The surface our binder covers is built from helices, with leucines and a phenylalanine at its centre and lysines, threonines and a glutamate around them. It belongs to a Bet v I/Major latex protein domain-containing protein from Seminavis robusta, and the binder is a 69-residue minibinder.

Here is the target: MTILAESPARSTHAKLDSSWETTIMNIEEGDQTKVAWSITYTDLDGNKTTQYFQRLEDTHVYSKTIKLVWGLIDKANGCDKTTKDFCYQEVLTLMEGQVATYGEGYLPHDLKTAINEIKECFA

And here is the starting binder: QSVVEILAKMSDEEFEEVLRIYEQYDKEGSLSVENKEKLKQILKEYGKYSEDVFDLVIYLLRILFGDEQ

Modelled complex:
């Protein structure tokens, strides 16, 4: 439960604009150039996670999702067991769906560890 | 579709409106017909509406934005 115990600091960190960098990129596929938006999250440990999207608004959805997930984990620590289990299950369900859609690279490194710790809570 | 995903997809303006509706609900213990209809319309934009989805949204907003302990 080491990283889960750090959830207040990690939720606060994820909410900082300085933790996020968004960049427009040109990507070449054969003879075509496509525009993509790159967004990078640097977690509290300095690990970077980068996702790519076709639209700028998708990067905002990505960052807001990670912020809300950490917020939910942080709030779960202060809840009774029933509410805590609901919050943790919601995190697992959502993150599983996102990884299925976008791949394992979707998850920031600290959140990968947190998800494994949450799964152990149910084991 | 997760309720957290619905909240993440909202525009800033819609999210602010949802928070205002929640704050009124929290203060008064119930929703006016007008506010319930506003929230229903926002939720319909991002998926499906049901009373269960409505209840889950309110429950999640209380967890995320309710009183500090």

Every structure and every effect on binding that follows is computed, and none is measured.

At the outset, the binder's first helix lays Val4 against the target's Leu68 and Leu94, and Ala8 against Lys64 and Thr65. Its fourth helix presents Leu56, Tyr59, Leu60, Ile63 and Leu64 to the region around the target's Leu72 and Phe86. Each design is compared with the best so far, which we call the parent sequence.

We begin with E5P and A8L, and the modelled interface deteriorates sharply. The binder can no longer be placed with confidence. Glu5 only grazes the target's Leu94 and Gln98, but proline could disturb the helix, while leucine may be too bulky for Ala8's place against Lys64 and Thr65. Either could be responsible.

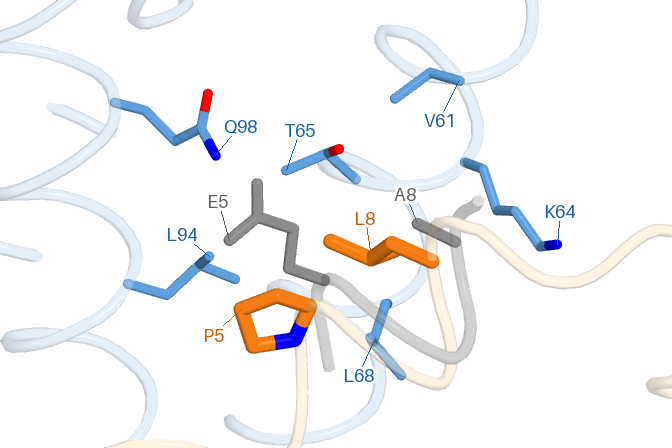
E5P and A8L near the target's Lys64, Thr65, Leu94 and Gln98, with old side chains gray, new ones orange and target residues blue. The close-ups each come from a single predicted structure, whose polar contacts are dashed; the description keeps to bonds found in a majority of the models.

With K9R and Y59R, predicted affinity is higher. Lys9 hardly reaches the target's Val61, whereas Arg9 rests against it. Arg59 gives up the tyrosine's hydrogen bond to Thr83 but stays on Phe86, where an arginine's long chain and flat, charged tip could suit the aromatic ring. We cannot divide the credit, and both mutations enter the parent sequence.

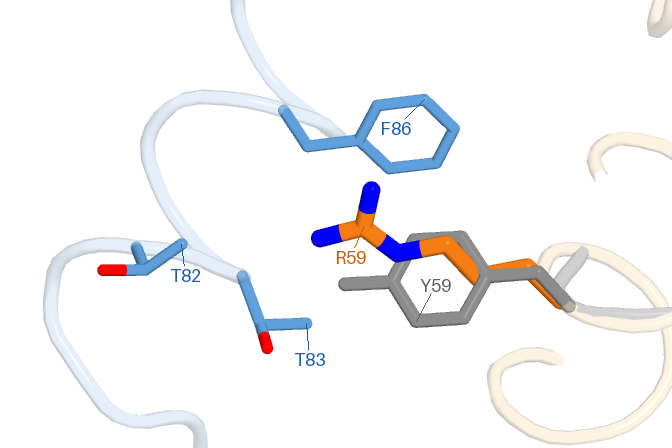
Y59R beside the target's Thr82, Thr83 and Phe86.

Next come R59K and I63M, and predicted affinity is much lower. Lysine still lies on the target's Phe86. Ile63 nestles among Lys75, Thr83, Phe86 and Cys87, but methionine keeps only Thr83 and Cys87. A flexible chain may fill this hollow less well than a compact, branched one, though losing the arginine could also matter.

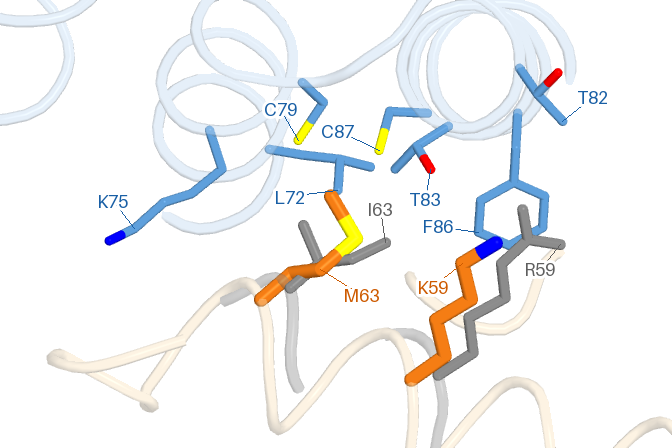
I63M and R59K with the target's Lys75, Thr83, Phe86 and Cys87.

The modelled interface deteriorates with R59Y and L60A. Tyrosine recovers its hydrogen bond to the target's Thr83, but alanine loses Leu60's contacts with Leu72 and Phe86, and the binder's Val4 now touches Leu72. The cost may come from lost hydrophobic packing, from removing Arg59, or from both.

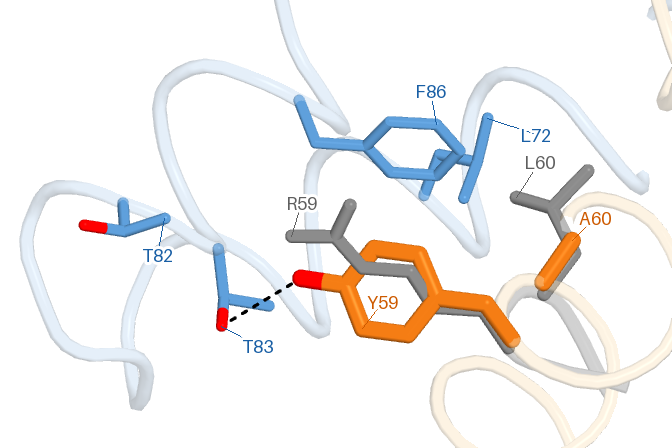
R59Y and L60A near the target's Leu72, Thr83 and Phe86.

Back on the first helix, L7Q and A8S give much lower predicted affinity. No reliable bound arrangement emerges. In the parent sequence, Leu7 just brushes the target's Leu68, while Ala8 sits against Lys64 and Thr65. Both replacements are more polar, which may unsettle the helix or its fit.

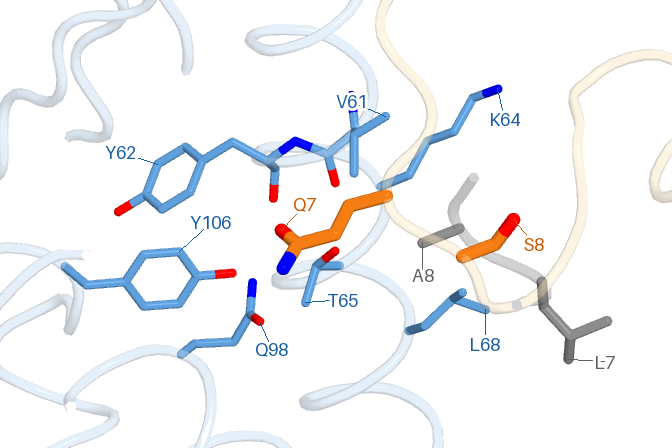
L7Q and A8S laid onto the parent's pose, near the target's Lys64, Thr65 and Leu68.

Now take L7R with Q69E: the modelled interface deteriorates badly. Again the binder's placement is uncertain. Position 7 gains a positive charge near the target's Leu68 and Lys64, and the terminal Gln69, which touches Cys79, becomes acidic. Ala8 is intact this time, so suspicion starts to fall on losing Leu7.

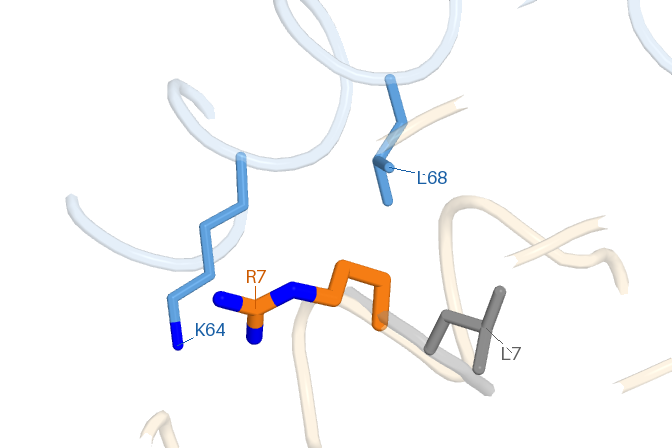
L7R laid onto the parent's pose, beside the target's Lys64 and Leu68.

For L7K and D12E, predicted affinity is far lower. The binder finds no dependable position. Asp12 forms a salt bridge with the target's Lys64, and glutamate preserves the charge but lengthens the reach. Lysine at position 7 is the more drastic change. Since Leu7 touches the target so lightly, it may instead help hold the binder's own helices together.

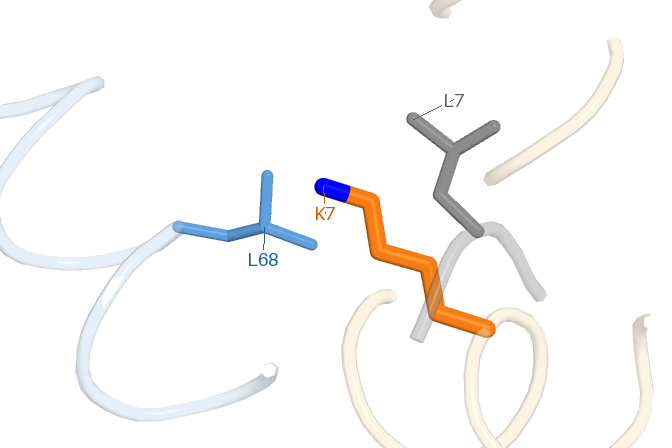
L7K laid onto the parent's pose, next to the target's Leu68.

L60V and I63V leave predicted affinity about the same. Val60 keeps the target's Phe86 and loses Leu72. Val63 lets go of Thr83 and Phe86, retains Lys75 and Cys87, and picks up Leu72. These smaller branched side chains seem able to share out the same hydrophobic surface differently.

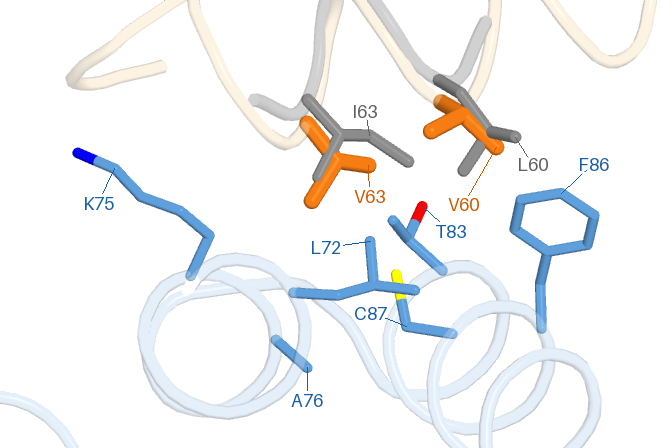
L60V and I63V among the target's Leu72, Lys75, Phe86 and Cys87.

When we try S2V and I63R, the modelled interface deteriorates severely. There is no trustworthy complex to inspect. Valine lacks the hydroxyl with which Ser2 can hydrogen-bond to the target's Glu90. Arginine brings a long, charged chain to Ile63's snug site beside Lys75, where crowding and repulsion are both plausible.

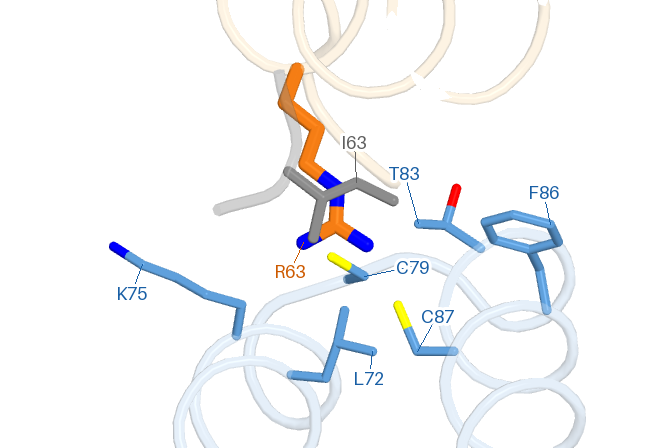
I63R laid onto the parent's pose, among the target's Lys75, Thr83, Phe86 and Cys87.

With L56T and L60I, the modelled interface improves. Thr56 lies on the target's Phe86, as the leucine did. Ile60 also keeps Phe86, and exchanges Leu72 for Glu90. Both new side chains branch close to the backbone and may fit better around the ring, though neither is tested alone. Both join the parent sequence.

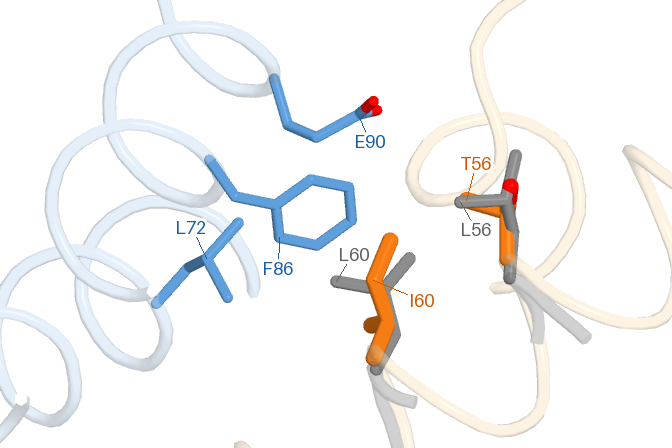
L56T and L60I with the target's Leu72, Phe86 and Glu90.

Predicted affinity holds steady with V3A and I63V. Position 3 only skims the target's Glu90, whether valine or alanine. Val63 again trades Thr83 and Phe86 for Leu72 while keeping Lys75 and Cys87. With no gain, the parent sequence stands.

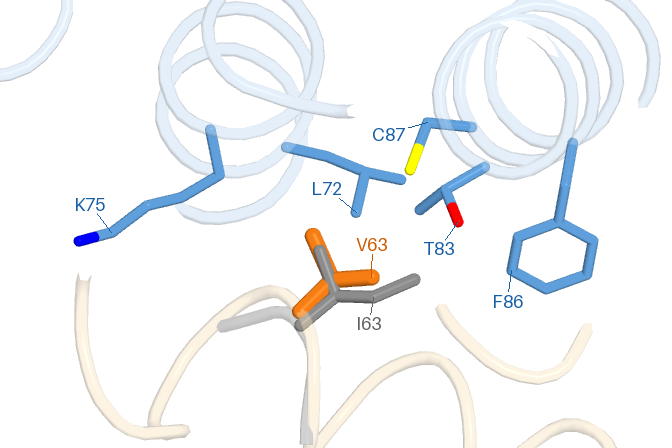
I63V with the target's Leu72, Lys75, Thr83, Phe86 and Cys87.

V53T and F54E make little difference to the modelled interface. Both positions lie on the fourth helix, yet neither has a lasting contact with the target before or after, which probably explains why more polar side chains are tolerated.

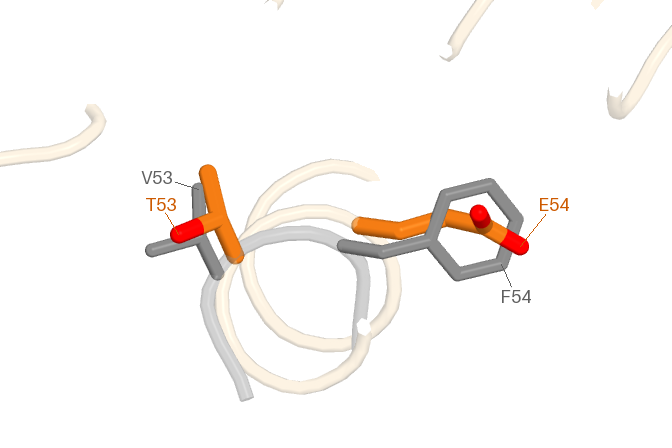
V53T and F54E, with no target residue close enough to be drawn.

For E13D and I58L, predicted affinity is essentially unchanged. An acid replaces an acid on the second helix, and one hydrophobic residue replaces another on the fourth. Neither position engages the target consistently in either form.

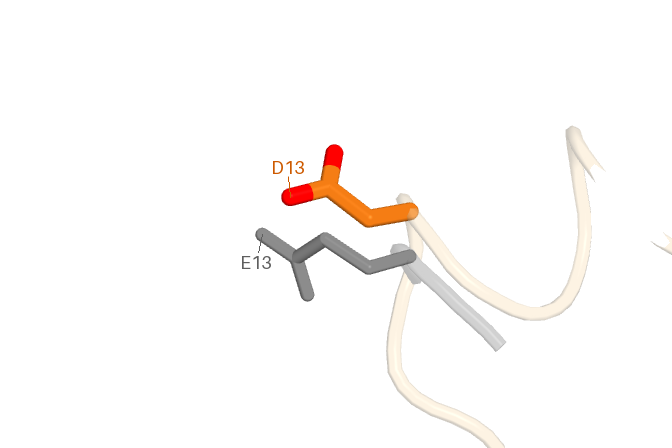
E13D, with no target residue near enough to be drawn.

Pairing I63V with D67P leaves the modelled interface about level. Valine once more sits against the target's Leu72, Lys75 and Cys87. Position 67 is in a loop and stays clear of steady contact, so proline appears easy to accommodate there.

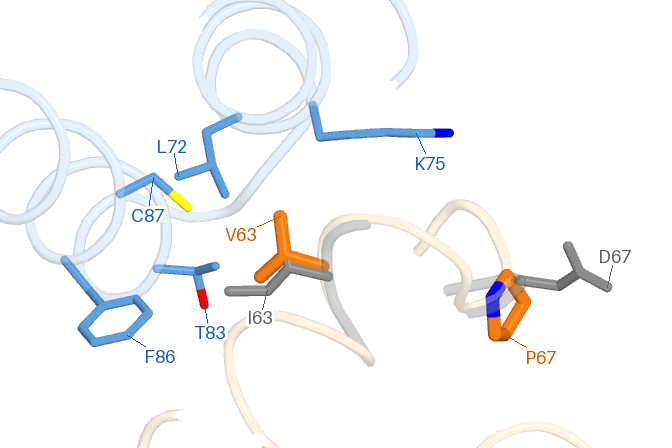
I63V and D67P, shown with the target's Leu72, Lys75, Phe86 and Cys87.

M10D with R59M gives much lower predicted affinity. Met59 remains on the target's Phe86, though without arginine's charge. Met10's backbone hydrogen bond to Lys64 disappears, and Asp10 scarcely touches that lysine. The binder's Asp12 loses its salt bridge too, as Lys64 instead meets the Leu7 backbone and Phe15. This rearrangement may be costly, but we cannot separate it from the loss of Arg59.

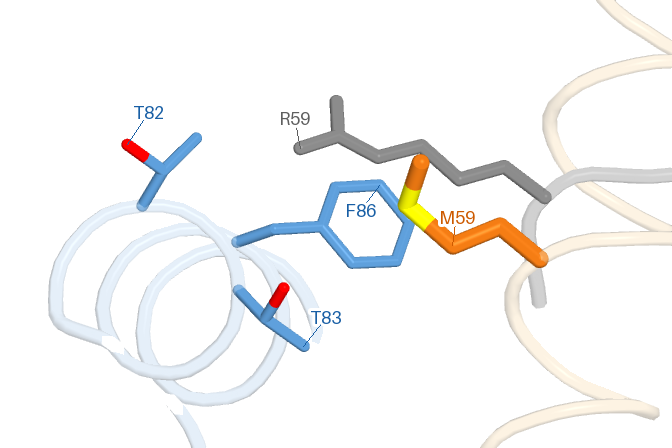
R59M beside the target's Thr82, Thr83 and Phe86.

With E5A and L7E, the modelled interface deteriorates greatly. Ala5 still grazes the target's Leu94, and Glu7 makes a backbone hydrogen bond to Lys64. Meanwhile the binder's Ala8 and Met10 lose their contacts with Lys64, and Arg9 leaves Val61. The whole segment seems to shift, consistent with Leu7 helping to position it.

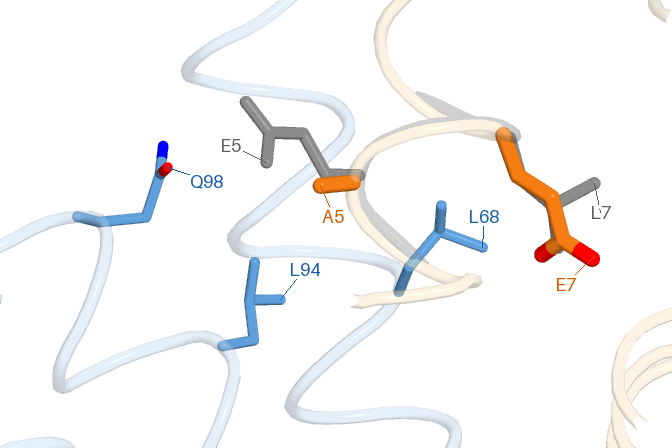
E5A and L7E near the target's Leu68, Leu94 and Gln98.

The best design overall therefore carries K9R, L56T, Y59R and L60I. Its predicted affinity is much higher than the starting binder's, and its interface is modelled with confidence.

Its sequence is: QSVVEILARMSDEEFEEVLRIYEQYDKEGSLSVENKEKLKQILKEYGKYSEDVFDTVIRILRILFGDEQ

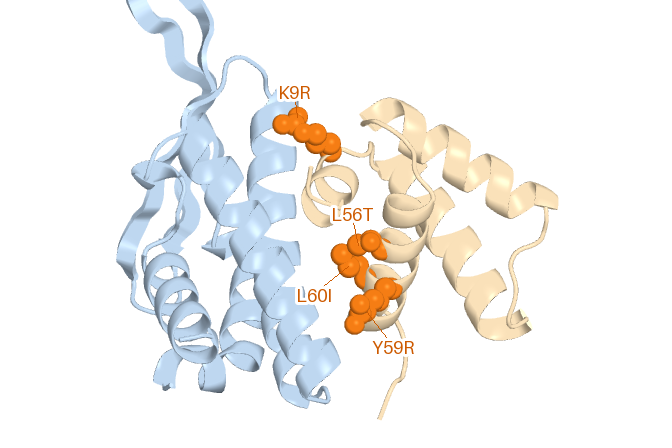
The final complex, with the target pale blue, the binder pale orange and the side chains that differ from the start as orange spheres.

So what does this target want? The predictions favor close packing around its Phe86, supplied by the binder's Thr56, Arg59, Ile60 and Ile63. Positions 60 and 63 suit branched hydrophobic side chains, with isoleucine preferred and valine tolerated. Designs with alanine at 60, or methionine or arginine at 63, fare worse, as do all that give up Arg59. The binder's Leu64 covers the target's Gly71 and Leu72, and Val4 covers Leu68 and Leu94, although neither is varied here.

Around the target's Val61, Lys64 and Thr65, the predictions favor a small Ala8, a long Arg9, the backbone hydrogen bond from Met10 and the salt bridge from Asp12. They argue against a polar or charged residue in place of Leu7, despite its slight contact, and suggest caution with proline in the first helix. Because the mutations come in pairs, these preferences remain inferences. The room for variation appears to lie at binder positions that make little contact, such as 3, 13, 53, 54, 58 and 67.